Researcher: The target is a DUF2470 domain-containing protein from Actinomycetota, or possibly one domain of it: MSTPFTPEVVNAIKRHMNDDHSDDALLICKGLGGQPEATGATTTGVDAEAIEFAAVVGGRDVAVRVPWSTTLTERAQVRREVVRLYQEACAALGVPARGEH

The starting binder is a 126-residue nanobody: EVQLVESGGGVVQPGGSLRLSCAASGFTISSYPMYWYRQAAGIERELIASISKSGRADYVDSVKGRFTISRDNSENTMYLQMNSLRAEDTGLYYCARARDRFQALDPDLSEKDYYWGQGTLVTVSS

Folding the sequences together gives this model.
Amino acid sequence: MSTPFTPEVVNAIKRHMNDDHSDDALLICKGLGGQPEATGATTTGVDAEAIEFAAVVGGRDVAVRVPWSTTLTERAQVRREVVRLYQEACAALGVPARGEH
Amino acid sequence: EVQLVESGGGVVQPGGSLRLSCAASGFTISSYPMYWYRQAAGIERELIASISKSGRADYVDSVKGRFTISRDNSENTMYLQMNSLRAEDTGLYYCARARDRFQALDPDLSEKDYYWGQGTLVTVSS
Repeated sequence: MSTPFTPEVVNAIKRHMNDDHSDDALLICKGLGGQPEATGATTTGVDAEAIEFAAVVGGRDVAVRVPWSTTLTERAQVRREVVRLYQEACAALGVPARGEH
Repeated sequence: EVQLVESGGGVVQPGGSLRLSCAASGFTISSYPMYWYRQAAGIERELIASISKSGRADYVDSVKGRFTISRDNSENTMYLQMNSLRAEDTGLYYCARARDRFQALDPDLSEKDYYWGQGTLVTVSS
């Protein structure tokens, strides 16, 4: 069986994250990724264990890897896990989460 | 409430052009990815074009090079410029926004996961 995270799938996920969710990625990097001073974030990788970002800190890129809550076996789990990470990051930062709708 | 209103459909000859509009209310159009779908009689709606929150456009192969999606954020309106129209482009054209702003990460979307307009009819006939 092929893994759900082929290069094609990974690139699609990165593209959607970077096109539509760069602000959410920033909050994840700040709240869960240990980079509270970050001013920007780019999604650089996705695998079954984690999502990866380049966080902009002091004008430089800092690599951030944030594990999923479990090892992912299906692409559909990515959306649910990203939503979870976003909500957890907002809670950690003490900021209200944007509604999903 | 979220509302989408399409306009600009009509009857056009093959090779002709039309510009469709999608007026949005209840949300800021630049804050969400937006989509154009079309539906020929007896067929499921098909995605034909999308524009991301950042403004990146994507198209299905059958319309690539002929159709252009764009938006005017000051008018809260999305557009579809359709050139070189063919008989197979005949159908009801809908604009759409996903109900959940994270929905594009999940490839198994159904029609119930979108807000839809009422559609605007495009007829390409000689």

Where do they meet?

Modeller: On a mostly helical surface. The binder's CDR2 lies against target D19 and D20, while CDR3 reaches target D24, R79 and a hydrophobic patch around M17, V82 and V83. Numbering is sequential along each chain, not an antibody scheme. All structures here are predicted, and each outcome comes from comparing computed interfaces rather than from measurement.

Researcher: What happens with S54M/D58E in CDR2 together with F102M in CDR3?

Modeller: A large predicted loss. Binder S54 shared a backbone hydrogen bond with target D19, D58 had no stable partner, and F102 nestled among target H21, D24, R79, V82, V83 and Y86. The mutant cannot be placed reliably. Losing the ring is a plausible cause, but it is not isolated here.

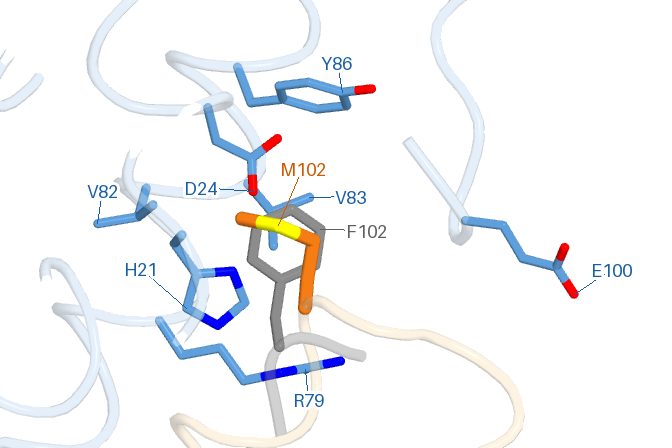
F102M near target H21, V82, V83 and Y86, with the old side chain gray, the new one orange and target residues blue. These views use one predicted model apiece and draw its polar contacts as dashes; the text goes by what most predictions agree on, which may be fewer bonds.

Researcher: And R99T, in CDR3?

Modeller: Predicted binding is essentially unchanged. The arginine hydrogen-bonded through its backbone to target H101, whereas threonine only grazes target E100 and H101, so that bond seems dispensable. The starting design remains the parent sequence.

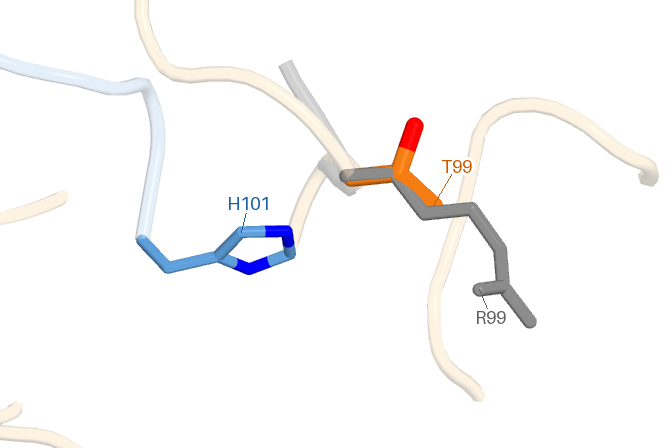
R99T beside target H101.

Researcher: What about D100R/R101N/P107Y, in the same loop?

Modeller: It ranks far worse. Binder D100 and R101 formed salt bridges with target R79 and D24 respectively, and binder P107 rested on target R75. No dependable pose emerges. Removing both charge pairs could explain that, though the tyrosine may contribute.

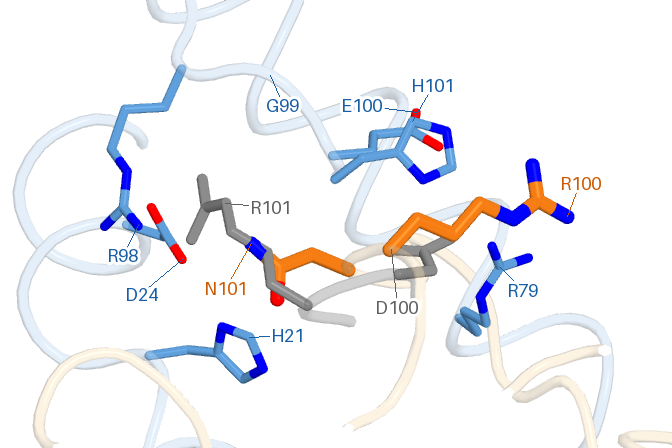
R101N and D100R laid onto the parent's pose, near target D24, R79 and R98.

Researcher: How does D58H/R101Q/F102Y fare?

Modeller: Predicted binding is greatly reduced. Histidine meets target R15, glutamine hydrogen-bonds to target R98, and tyrosine to target D24. However, the salt bridge to D24 disappears, as does the ring's contact with target Y86. The new bonds apparently do not compensate, but no single substitution can be blamed.

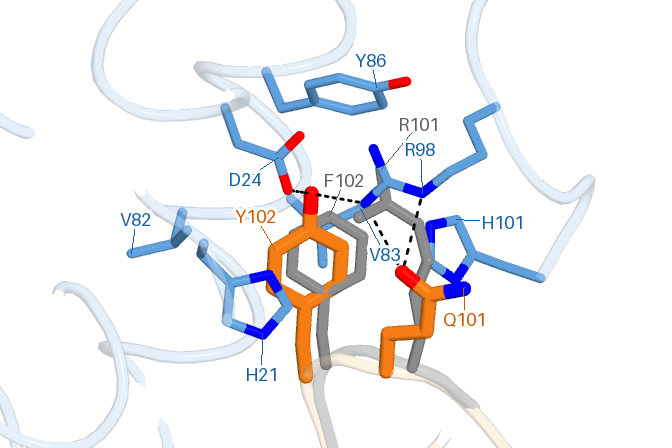
F102Y and R101Q among target H21, D24, Y86 and R98.

Researcher: What does P33L do in CDR1?

Modeller: It gives a predicted gain and becomes the parent sequence. Proline lay against target D20, while leucine only brushes target H16 and D20. Elsewhere, binder L105 reaches target I13, and binder D106 forms a salt bridge with target R79. The benefit may therefore be indirect, through how the loops settle.

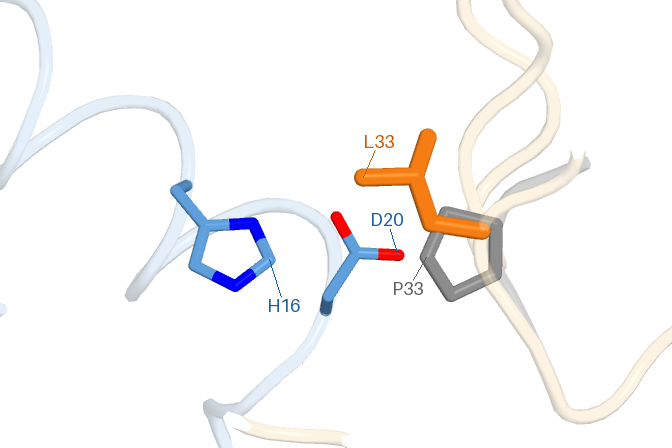
P33L beside target H16 and D20.

Researcher: And A104V, in CDR3?

Modeller: This mutant is predicted to bind more weakly. Valine touches target H16 as alanine did, and binder Q103 now meets target R79, but binder L105 loses target I13 and H16. The branched side chain may displace its neighbour.

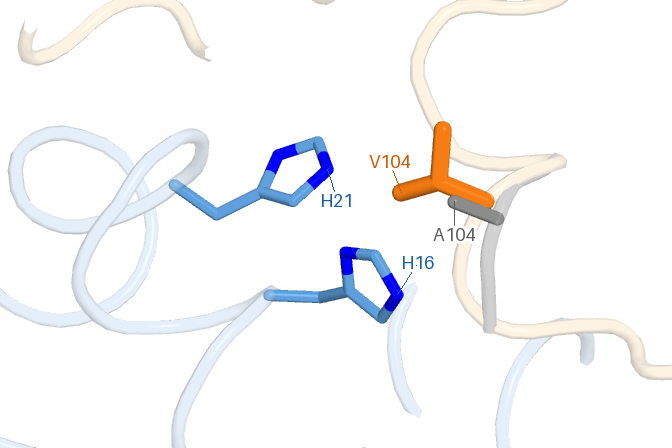
A104V with target H16 and H21.

Researcher: What about F102N alone?

Modeller: The predicted loss is large, and the binder's position becomes uncertain. Phenylalanine filled the pocket lined by target V82, V83 and Y86. A small polar amide is probably a poor replacement against those largely nonpolar side chains.

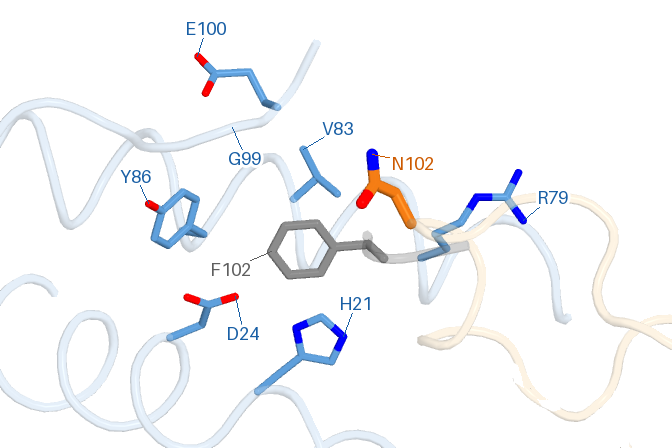
F102N among target H21, R79, V83 and Y86.

Researcher: And L105Y, further along CDR3?

Modeller: It ranks far worse. Leucine fitted against target I13, H16, M17, R79 and V82. There is no trustworthy pose for tyrosine, but its rigid ring and hydroxyl may be too much for that space.

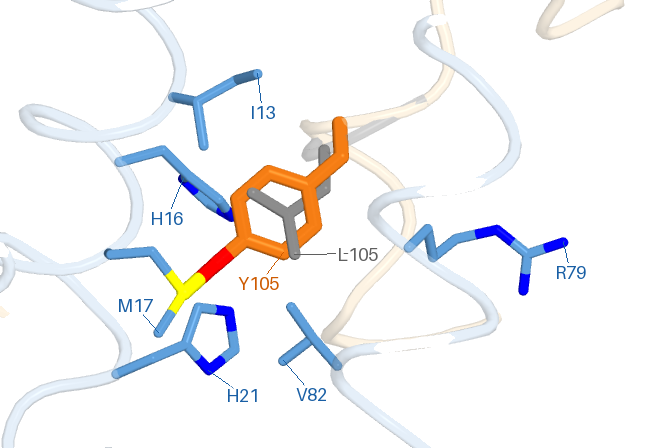
L105Y near target I13, H16, M17 and V82.

Researcher: Back in CDR1, what does L33N do?

Modeller: Predicted binding falls sharply, with no reliable placement. Leucine's light contacts with target H16 and D20 do not explain so large an effect. Since proline and leucine both fare better, the binder may need a nonpolar residue here to support its loops.

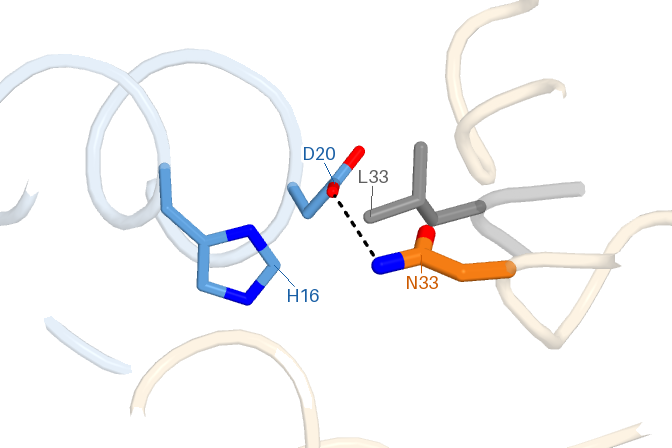
L33N next to target H16 and D20.

Researcher: How about R101A?

Modeller: A large predicted loss. Arginine paired with target D24 and hydrogen-bonded to target Y86 and the backbone of G99. Alanine has neither the charge nor the reach for that network, which probably explains why no convincing complex forms.

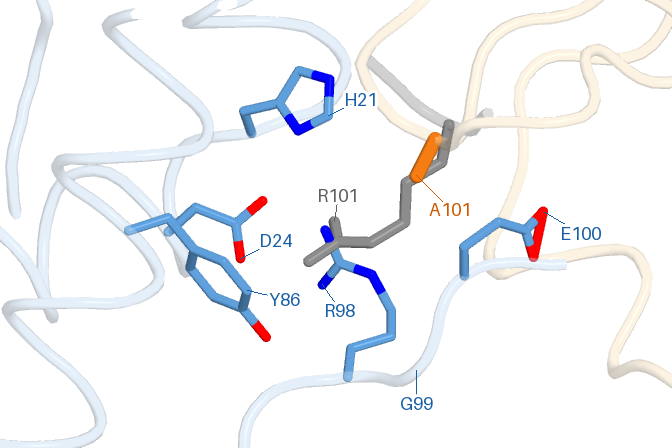
R101A with target D24, Y86, R98 and G99.

Researcher: What of Y32E/R56N/L105W, spanning all three CDRs?

Modeller: The mutant is predicted to bind much more weakly, and its pose is unresolved. Binder Y32 only skimmed target H101, R56 had a salt bridge with target D19, and L105 occupied the hydrophobic patch. Crowding by tryptophan would agree with L105Y, although the other substitutions may matter too.

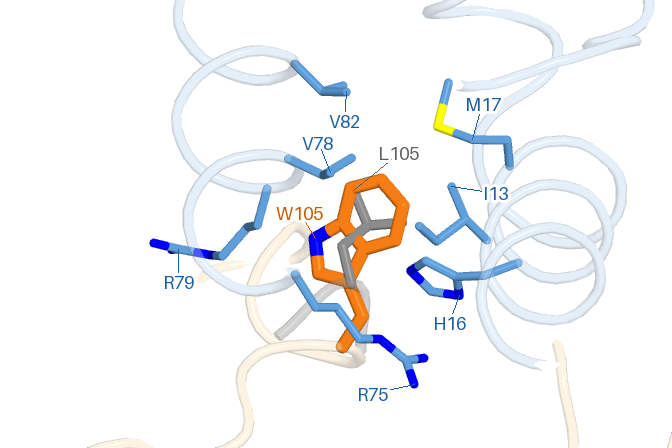
L105W among target I13, M17, R79 and V82.

Researcher: And S31D/S52A/Q103R, also one in each CDR?

Modeller: Predicted binding is improved, and all three join P33L in the parent sequence. The contacts do not show why. Binder position 31 still grazes target R98, position 52 still rests on target D19, and the new arginine puts a like charge near target R79. Aspartate might complement R98, but its effect is not isolated.

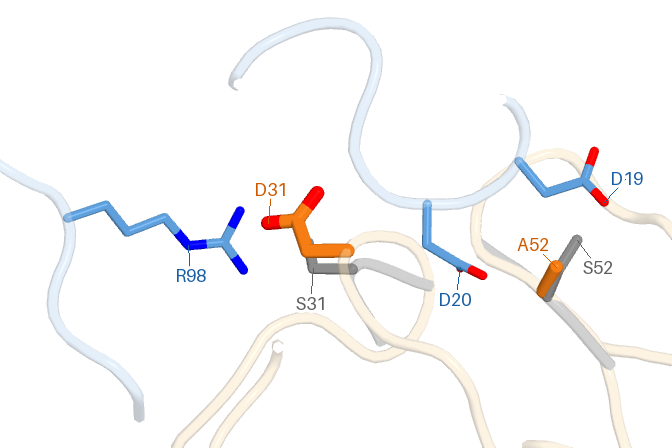
S52A and S31D with target D19, D20 and R98.

Researcher: What does Y32W do in CDR1?

Modeller: It ranks about the same, so tyrosine stays. Tyrosine touched target H101 and hydrogen-bonded to its backbone, whereas tryptophan leans on target E100. This looks like an even trade at the target's chain end.

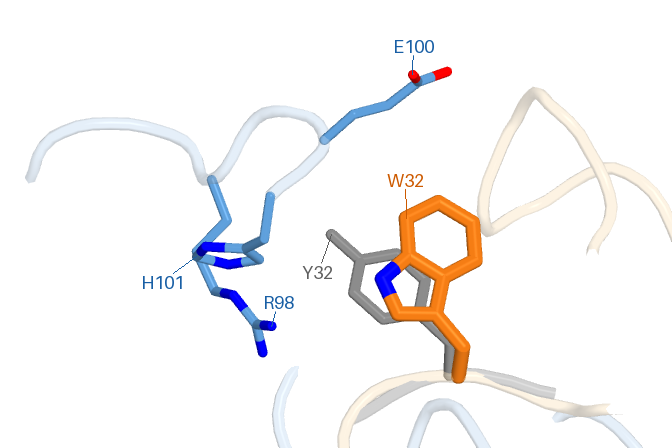
Y32W near target R98, E100 and H101.

Researcher: And the charge reversal R101E?

Modeller: Predicted binding is greatly reduced. Glutamate keeps the backbone hydrogen bond to target H21 and gains a salt bridge with target R98, but it faces target D24 with a like charge. Pairing with D24 appears to matter more than pairing with R98.

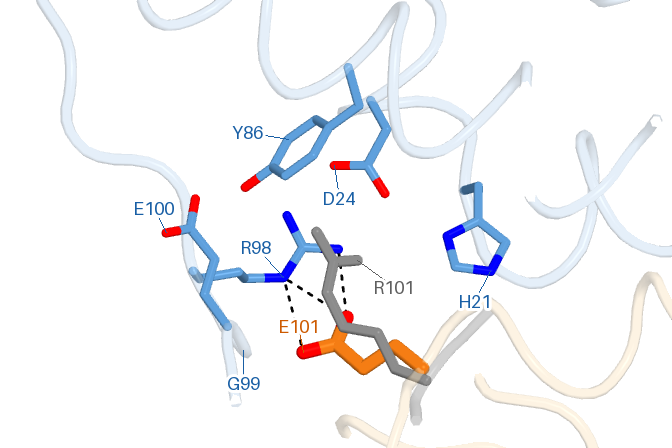
R101E with target H21, D24 and R98.

Researcher: How does R56Q fare in CDR2?

Modeller: There is no appreciable predicted change, and it is not kept. Glutamine still touches target D19, giving up the salt bridge there but also removing a positive charge near target R15. Those effects may cancel.

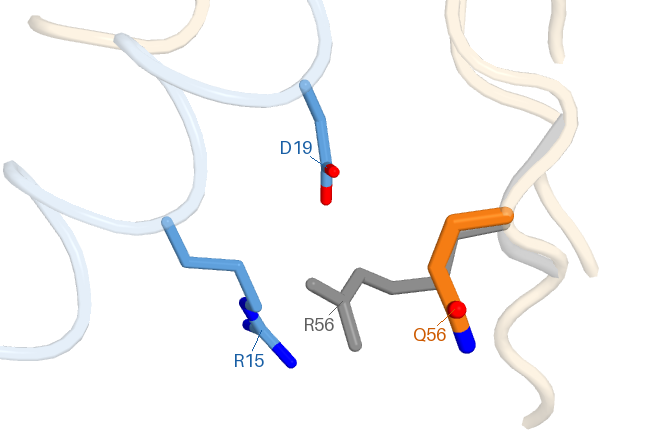
R56Q beside target R15 and D19.

Researcher: What about R101G?

Modeller: It ranks far worse and has no well-defined pose. Glycine leaves no side chain to pair with target D24 or lie along target R98, and it may also make CDR3 floppier.

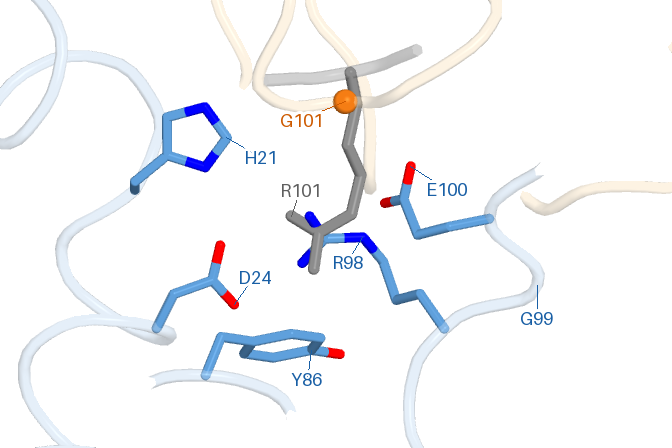
R101G near target H21, D24 and R98.

Researcher: And A98L, at the base of the binder's CDR3?

Modeller: A large predicted gain, so it enters the parent sequence. Neither alanine nor leucine makes lasting contact with the target. Yet binder Y32 now meets target R98, binder L33 meets target D20, and binder D58 forms a salt bridge with target R15. Leucine may improve the nanobody's internal packing and so position its loops, though that is an inference.

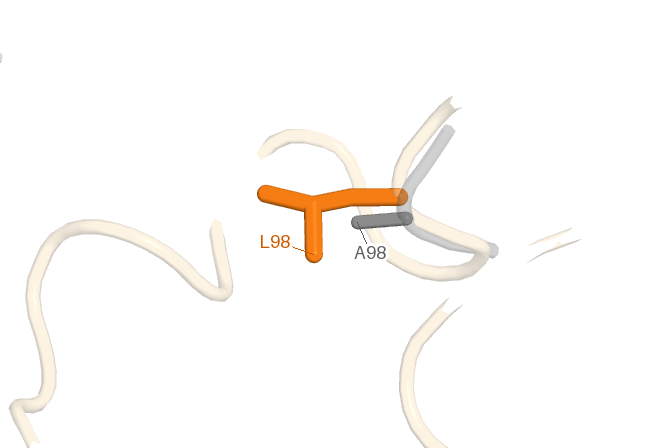
A98L, with no target residue close enough to be drawn.

Researcher: What happens with K53Y/R103D/A104S, across CDR2 and CDR3?

Modeller: This mutant is predicted to bind far more weakly. Tyrosine replaces lysine's salt bridge to target D23 with a hydrogen bond, aspartate pairs with target R79, and serine hydrogen-bonds to target H21. Meanwhile, binder S54 and L105 lose hydrogen bonds to target D19 and R75 respectively. The losses may outweigh the additions, but the three effects cannot be separated.

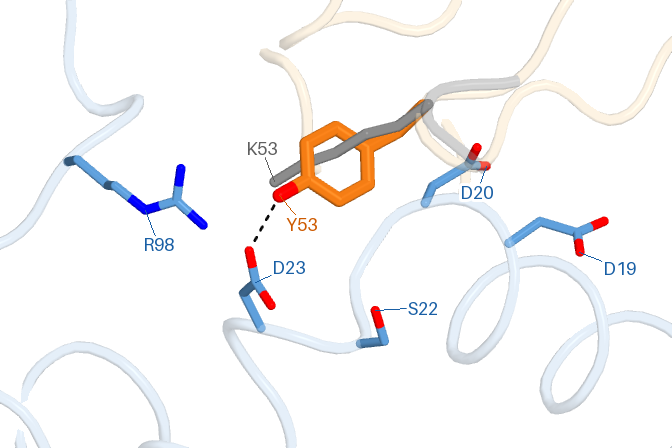
K53Y near target D19, D20 and D23.

Researcher: And K53R?

Modeller: Predicted binding is about level, so lysine stays. Arginine preserves the salt bridge to target D23 and adds a hydrogen bond to the backbone of target D20. Either positive side chain seems to suit this acidic stretch.

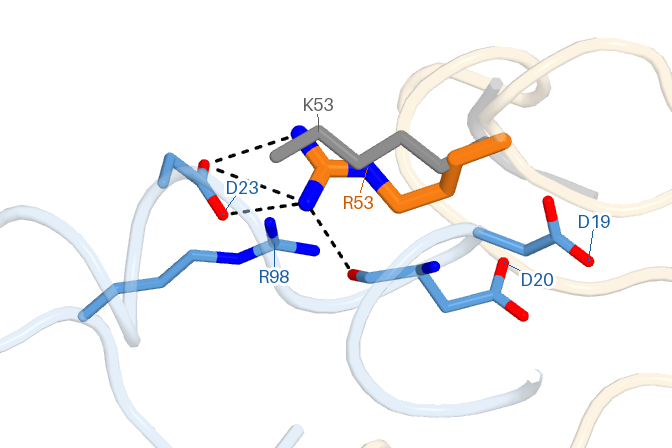
K53R beside target D20, D23 and R98.

Researcher: Which design ranks best overall?

Modeller: The one carrying S31D/P33L/S52A/A98L/Q103R, which has a confidently modelled interface and is predicted to bind far more tightly than the start: EVQLVESGGGVVQPGGSLRLSCAASGFTISDYLMYWYRQAAGIERELIASIAKSGRADYVDSVKGRFTISRDNSENTMYLQMNSLRAEDTGLYYCARLRDRFRALDPDLSEKDYYWGQGTLVTVSS

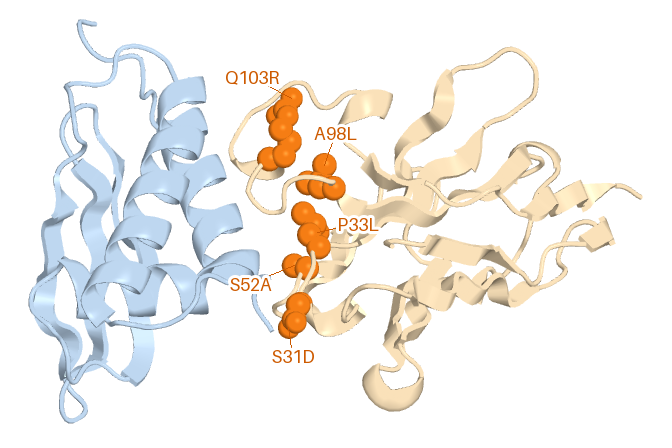
The whole final complex, with the target pale blue, the binder pale orange and side chains that differ from the start as orange spheres.

Researcher: So what does this target want from a binder?

Modeller: The predictions favor a CDR3 built around three residues: R101 to pair with target D24, F102 to fill the pocket by target V82, V83 and Y86, and L105 to fit against target H16 and M17. Around them, binder D100 and D106 complement target R79, while CDR2 follows target D19, D20 and D23, with lysine or arginine at binder position 53. Leucine is favored at binder positions 33 and 98, probably for supporting the loops.

They argue against shortening R101 or reversing its charge, putting a small polar residue at binder position 33 or 102, and adding bulk such as valine at 104 or an aromatic ring at 105. Binder positions 32, 56 and 99 each tolerate a substitution without predicted benefit. A new hydrogen bond or salt bridge is no assurance of a predicted gain, especially when it costs one of the central contacts.